Client: The target is cytochrome c oxidase subunit II from Ilyobacter: MKRILWVIFITFIFISCSGENDGKKINPSDHKVIGEIINGVRVIEVEAYSFAFEPDYIVVNSGEKVKLNFTTRDVTHGFMLKEMNIDVTINPGEISTIEFTTEKSGIYKFKCSVPCGSGHKAMIGYLIVK

The starting nanobody, numbered sequentially like the target, is: QVQLQESGGGLVQPGGSLRLSCAASGRLGSNNLMSWFRQAPGKEREFVAVAIRRDNQTFYADSVQGRFTVSRDDAKNTVYLQMNSLKPEDTAVYYCAIIDRVSPDNDDEYWGQGTQVTVSA

Consultant: All structures and binding effects here are predicted by computer, not measured.

Client: The first design combines L33I, R54A and D105N. Binder L33 rests against target Y57 and Y126, R54 contacts Y57 and forms a salt bridge with target D56, and D105 pairs with target K121. What happens?

Consultant: It is predicted to bind far more weakly, so the start remains the current lead. The pose shifts, I33 keeps only Y126, and both salt bridges disappear. These losses may add up, but no single change can be blamed.

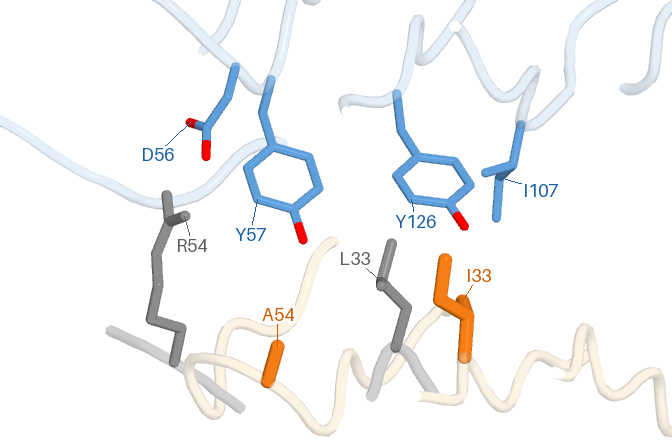
L33I and R54A near target D56, Y57, I107 and Y126, with old side chains gray, new ones orange and target residues blue. Dashes in these pictures mark polar contacts in a single prediction; some don't hold up in repeat predictions, and the text doesn't count them.

Client: What about R54I alone, replacing that CDR2 partner of target D56 and Y57?

Consultant: Predicted binding is about the same. I54 makes no lasting contact, which suggests the salt bridge is dispensable here.

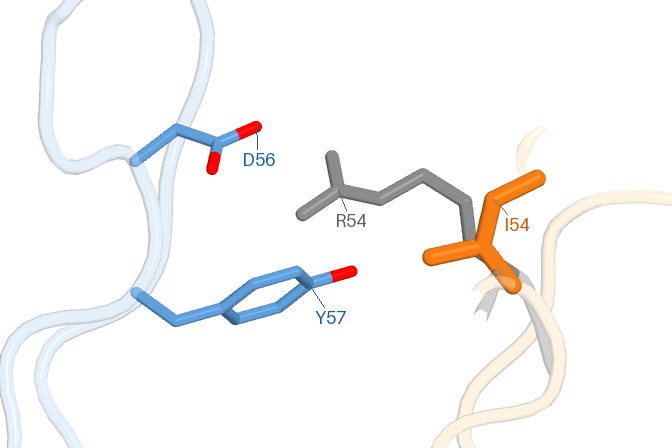
R54I beside target D56 and Y57.

Client: And N106R in CDR3, where the asparagine only grazes target K109?

Consultant: Again, the predicted strength hardly moves. R106 has no stable partner, so its charge probably matters little.

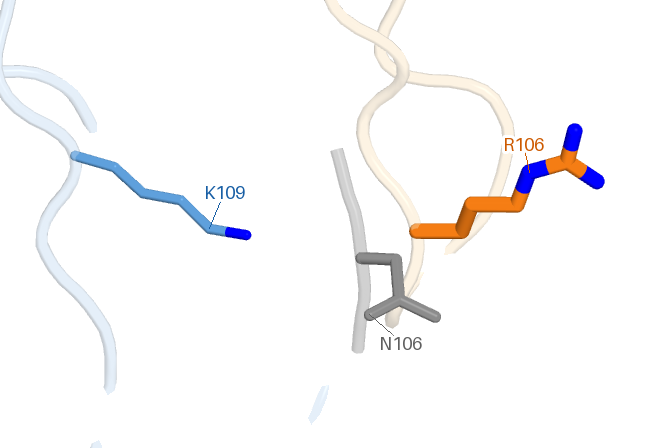
N106R near target K109.

Client: Binder S35, in CDR1, just brushes target I107. How does S35L fare?

Consultant: That design is predicted to bind more weakly. L35 does settle against I107, but the pose shifts and binder V50 loses that residue, while framework F37 and F47 lose contacts too. The larger side chain may displace its neighbors.

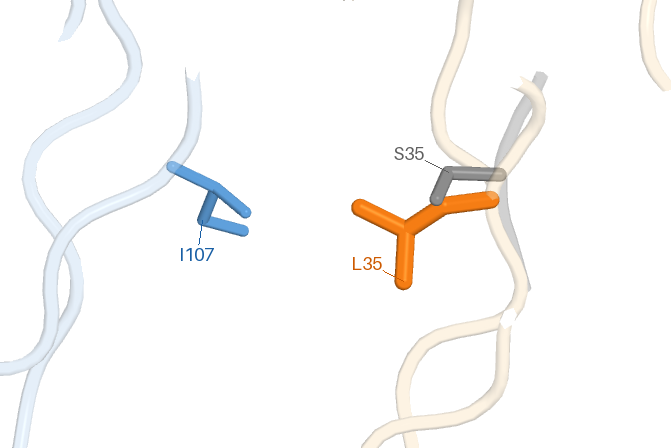
S35L beside target I107.

Client: Next come R54I, I99L and N106L together. Binder R54 holds target D56 and Y57, I99 in CDR3 lies against I107 and Y126, and N106 skims K109.

Consultant: Weaker binding is predicted. L99 keeps both partners, while I54 and L106 make only faint contact. Binder L33 loses target Y57, and D105 trades K121 for K111. R54I is tolerated alone, so the other changes or the combination may be responsible.

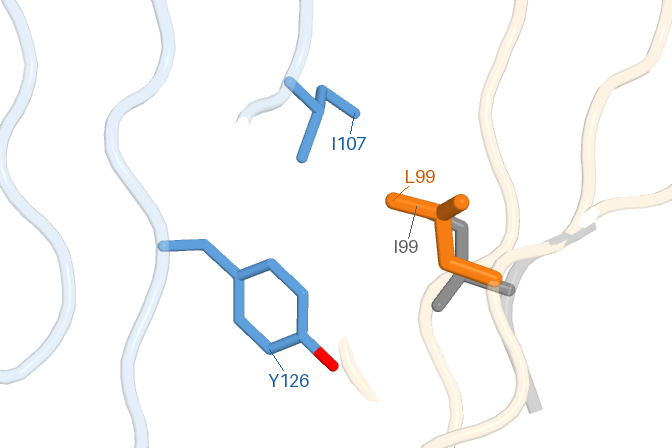
I99L with target I107 and Y126.

Client: What of N31H, S35N and F59Q? Binder N31 and S35 lightly touch target Y57 and I107, respectively, and F59 in CDR2 sits against K32, V59 and I128.

Consultant: This one is predicted to bind far more weakly, with no reliable pose to read contacts from. Putting a polar amide on a largely hydrophobic patch could be costly, though F59Q is not isolated.

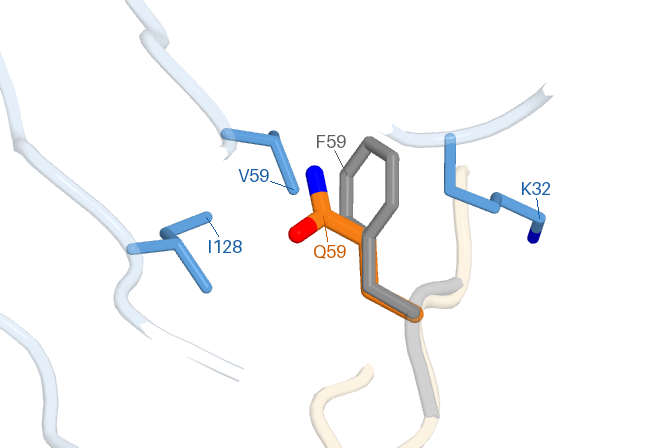
F59Q laid onto the earlier pose, with target K32, V59 and I128.

Client: Then I52N, T58R and D107E? Binder I52 leans on target Y57, T58 grazes K32, and D107 contacts K109 and hydrogen-bonds to Y126.

Consultant: The prediction is much weaker binding, and the binder's placement is uncertain. Lost hydrophobic contact, a positive charge near lysine or a longer acid could each contribute.

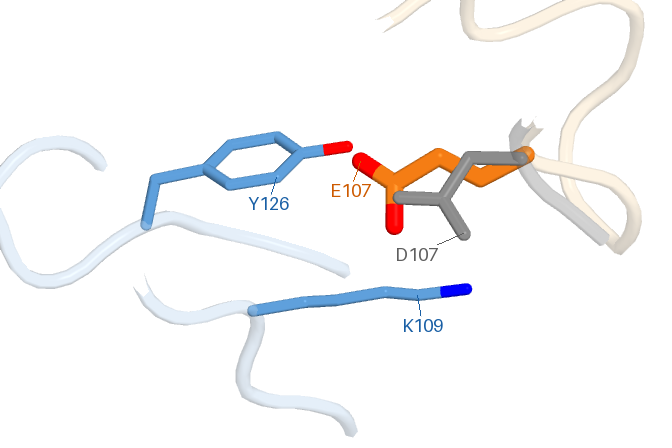
D107E laid onto the earlier pose, with target K109 and Y126.

Client: Binder R101, in CDR3, lies along target I124 and Y126. What does R101S do?

Consultant: It leaves predicted binding essentially unchanged. Serine only brushes those residues and K109, but binder P104 gains a backbone hydrogen bond to K109, and D105 switches from K121 to K111. The loop may compensate by rearranging.

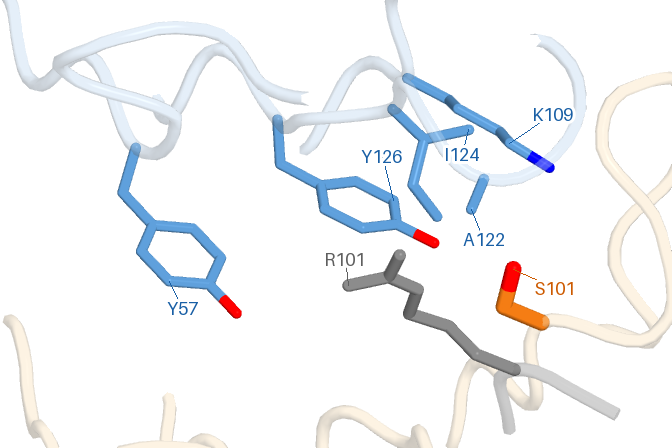
R101S among target Y57, K109, A122, I124 and Y126.

Client: Suppose we combine S35N, I99Y and R101G. Binder S35 skims target I107, I99 contacts I107 and Y126, and R101 contacts I124 and Y126.

Consultant: The design is predicted to bind about as well, so the start is still the current lead. In a shifted pose, N35 and Y99 only graze I107, and G101 has no lasting partner. New contacts, from binder N31 to target I124 and binder I52 to target I107, may offset the losses.

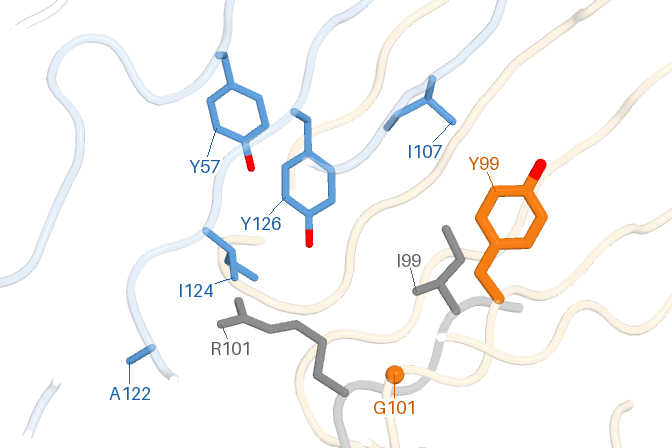
R101G and I99Y near target Y57, I107, A122, I124 and Y126.

Client: How about Q57S in CDR2, where the binder's glutamine has no consistent contact?

Consultant: It is predicted to bind more tightly and becomes the current lead. S57 merely brushes target H31, and binder D105 loses its bridge to K121, so the contacts don't explain the gain.

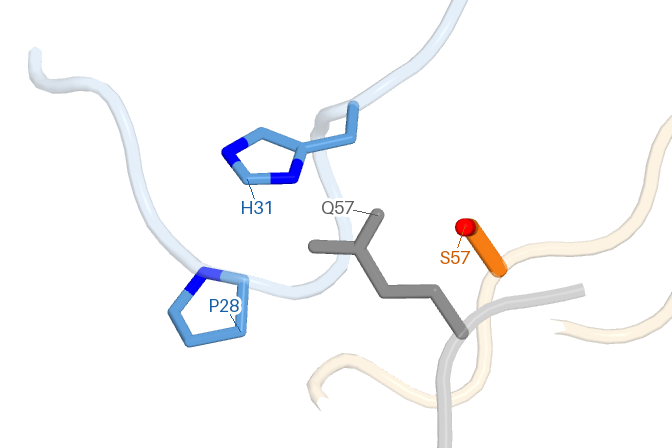
Q57S near target P28 and H31.

Client: With S57 in place, what about N56D? Binder N56 also lacks a steady partner.

Consultant: No real difference is predicted, and the change is not kept. The aspartate stays clear of the target too, which probably explains it.

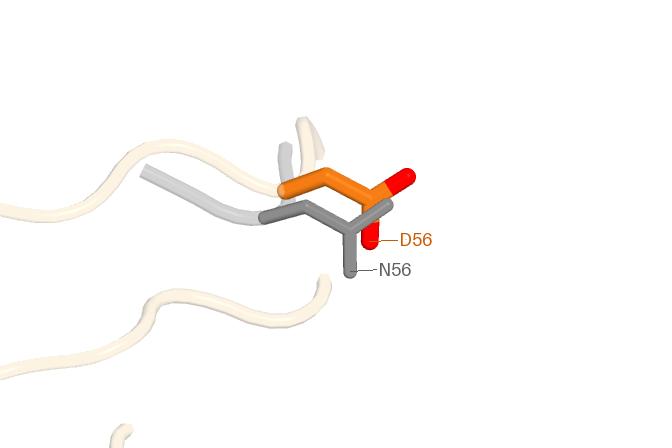
N56D, with no target residue close enough to draw.

Client: In the current lead, binder N31 in CDR1 hydrogen-bonds to target Y57. And N31D?

Consultant: Tighter binding is predicted, so the current lead now carries D31 and S57. The hydrogen bond persists, and binder N106 gains one to target K109. A carboxylate may accept the tyrosine's hydrogen bond better, although it sits near the like charge of target D56.

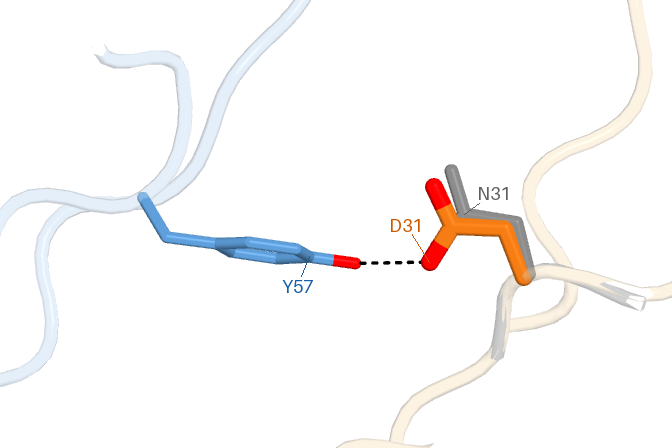
N31D beside target Y57, with the old binder laid onto the new pose.

Client: Now take I52K, T58D and S103Y. Binder I52 rests on target Y57, T58 grazes target H31, and S103 has no regular contact.

Consultant: That combination is predicted to bind far more weakly and yields no trustworthy pose. As with I52N, a polar residue replaces the isoleucine, hinting that hydrophobic contact matters there. However, both designs also change T58.

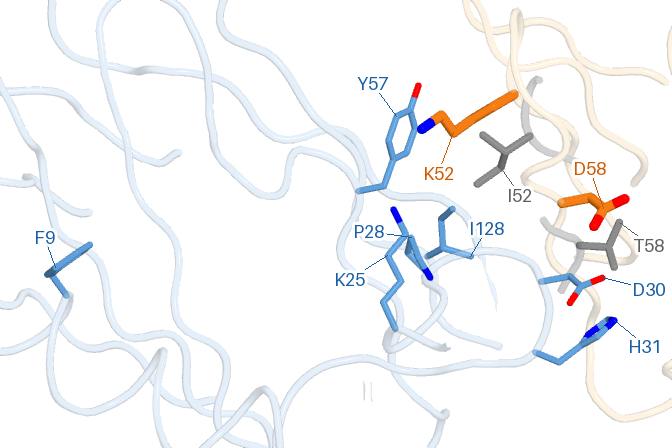
T58D and I52K, with target residues including P28, D30, H31, Y57 and I128.

Client: What about N56L, S103I and D107Y? Binder N56 and S103 lack steady partners, while D107 now contacts target I124 and Y126, hydrogen-bonding to the latter.

Consultant: Much weaker binding is predicted. None of the new side chains engages the target, and CDR3 also loses hydrogen bonds from P104 to target A122 and from N106 to K109. D107 may anchor the loop, though its change comes with others.

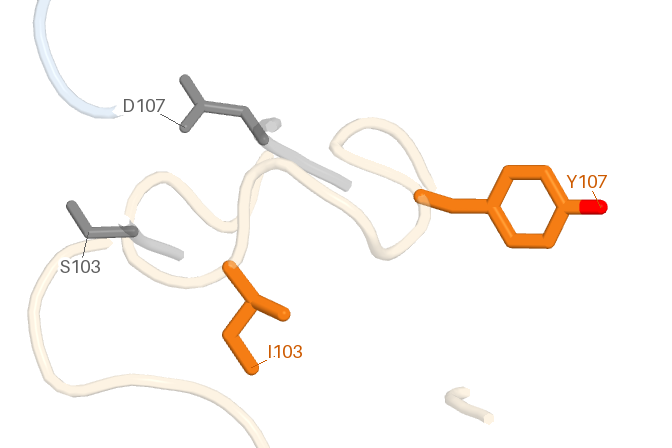
D107Y and S103I, with the old binder laid onto the new pose and no target residue close enough to draw.

Client: And L33F, N56D and S57Q together? Binder L33 currently contacts target Y57, while N56 and S57 touch nothing consistently.

Consultant: This design is predicted to bind more tightly and takes over as the current lead. F33 spans target Y57, I107 and Y126, and binder D55 replaces D31 in hydrogen-bonding to Y57. Binder D56 stays free, and Q57 grazes target K32 and Y57. The broader ring plausibly fills this hydrophobic patch better.

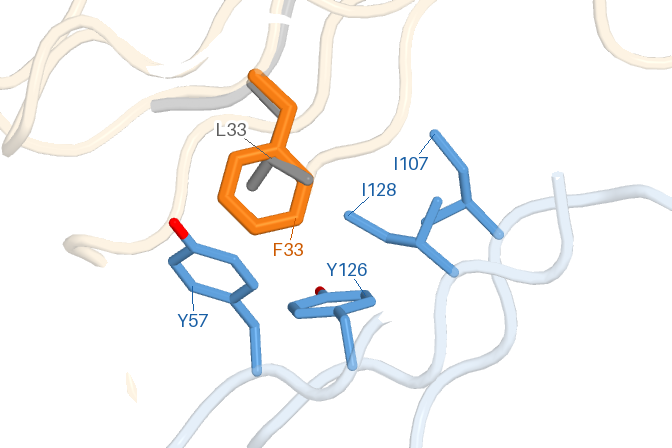
L33F among target Y57, I107, Y126 and I128.

Client: What happens with F33L alone, replacing the ring that lies against target Y57, I107 and Y126?

Consultant: It is predicted to bind more weakly, so F33 stays. Leucine reaches Y57 and I107 but misses Y126, and binder D55 loses Y57, although D31, R54 and R101 regain it. This isolates position 33 and supports a benefit from the aromatic ring.

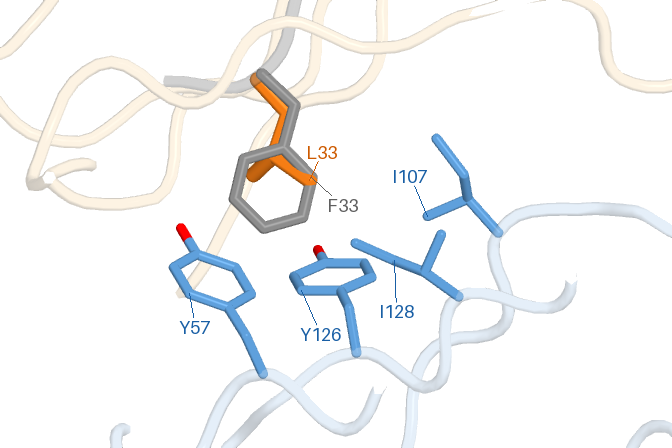
F33L among target Y57, I107, Y126 and I128.

Client: Which design is best overall?

Consultant: The one carrying N31D, L33F and N56D, with position 57 back to glutamine. It is predicted to bind far more tightly than the start, with a confidently modelled interface.

Its sequence is: QVQLQESGGGLVQPGGSLRLSCAASGRLGSDNFMSWFRQAPGKEREFVAVAIRRDDQTFYADSVQGRFTVSRDDAKNTVYLQMNSLKPEDTAVYYCAIIDRVSPDNDDEYWGQGTQVTVSA

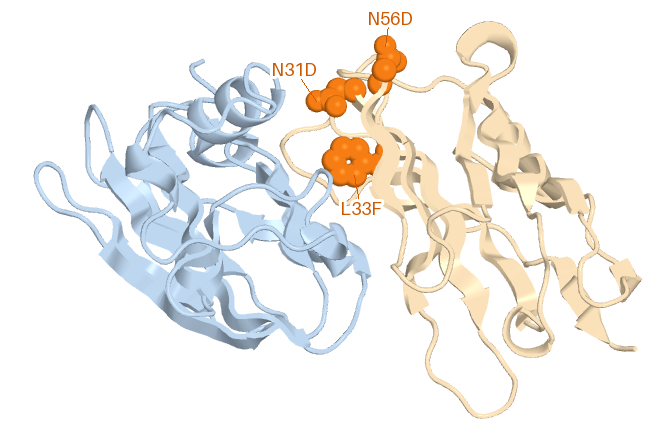
The whole final complex, with the target pale blue, the binder pale orange and side chains that differ from the start as orange spheres.

Client: So what does this target want from a binder?

Consultant: The predictions favor hydrophobic coverage of the strand surface formed by target Y57, V59, I107, Y126 and I128. The clearest preference is phenylalanine over leucine at binder position 33. Around it, framework F37 and F47, together with V50, I52, F59 and I99, supply aromatic and branched side chains.

At the edges, the predictions favor aspartate at binder position 31. Binder D55 hydrogen-bonds to target Y57, and E44 and D62 pair with target K104 and K130, though those three binder positions are untested. R54 and R101 both pair with target D56, yet each is replaceable in the starting design with little predicted effect.

The predictions argue against leucine at binder position 35. More tentatively, since these changes come in groups, avoid polar replacements for I52 and F59, and leave T58 and D107 as they are.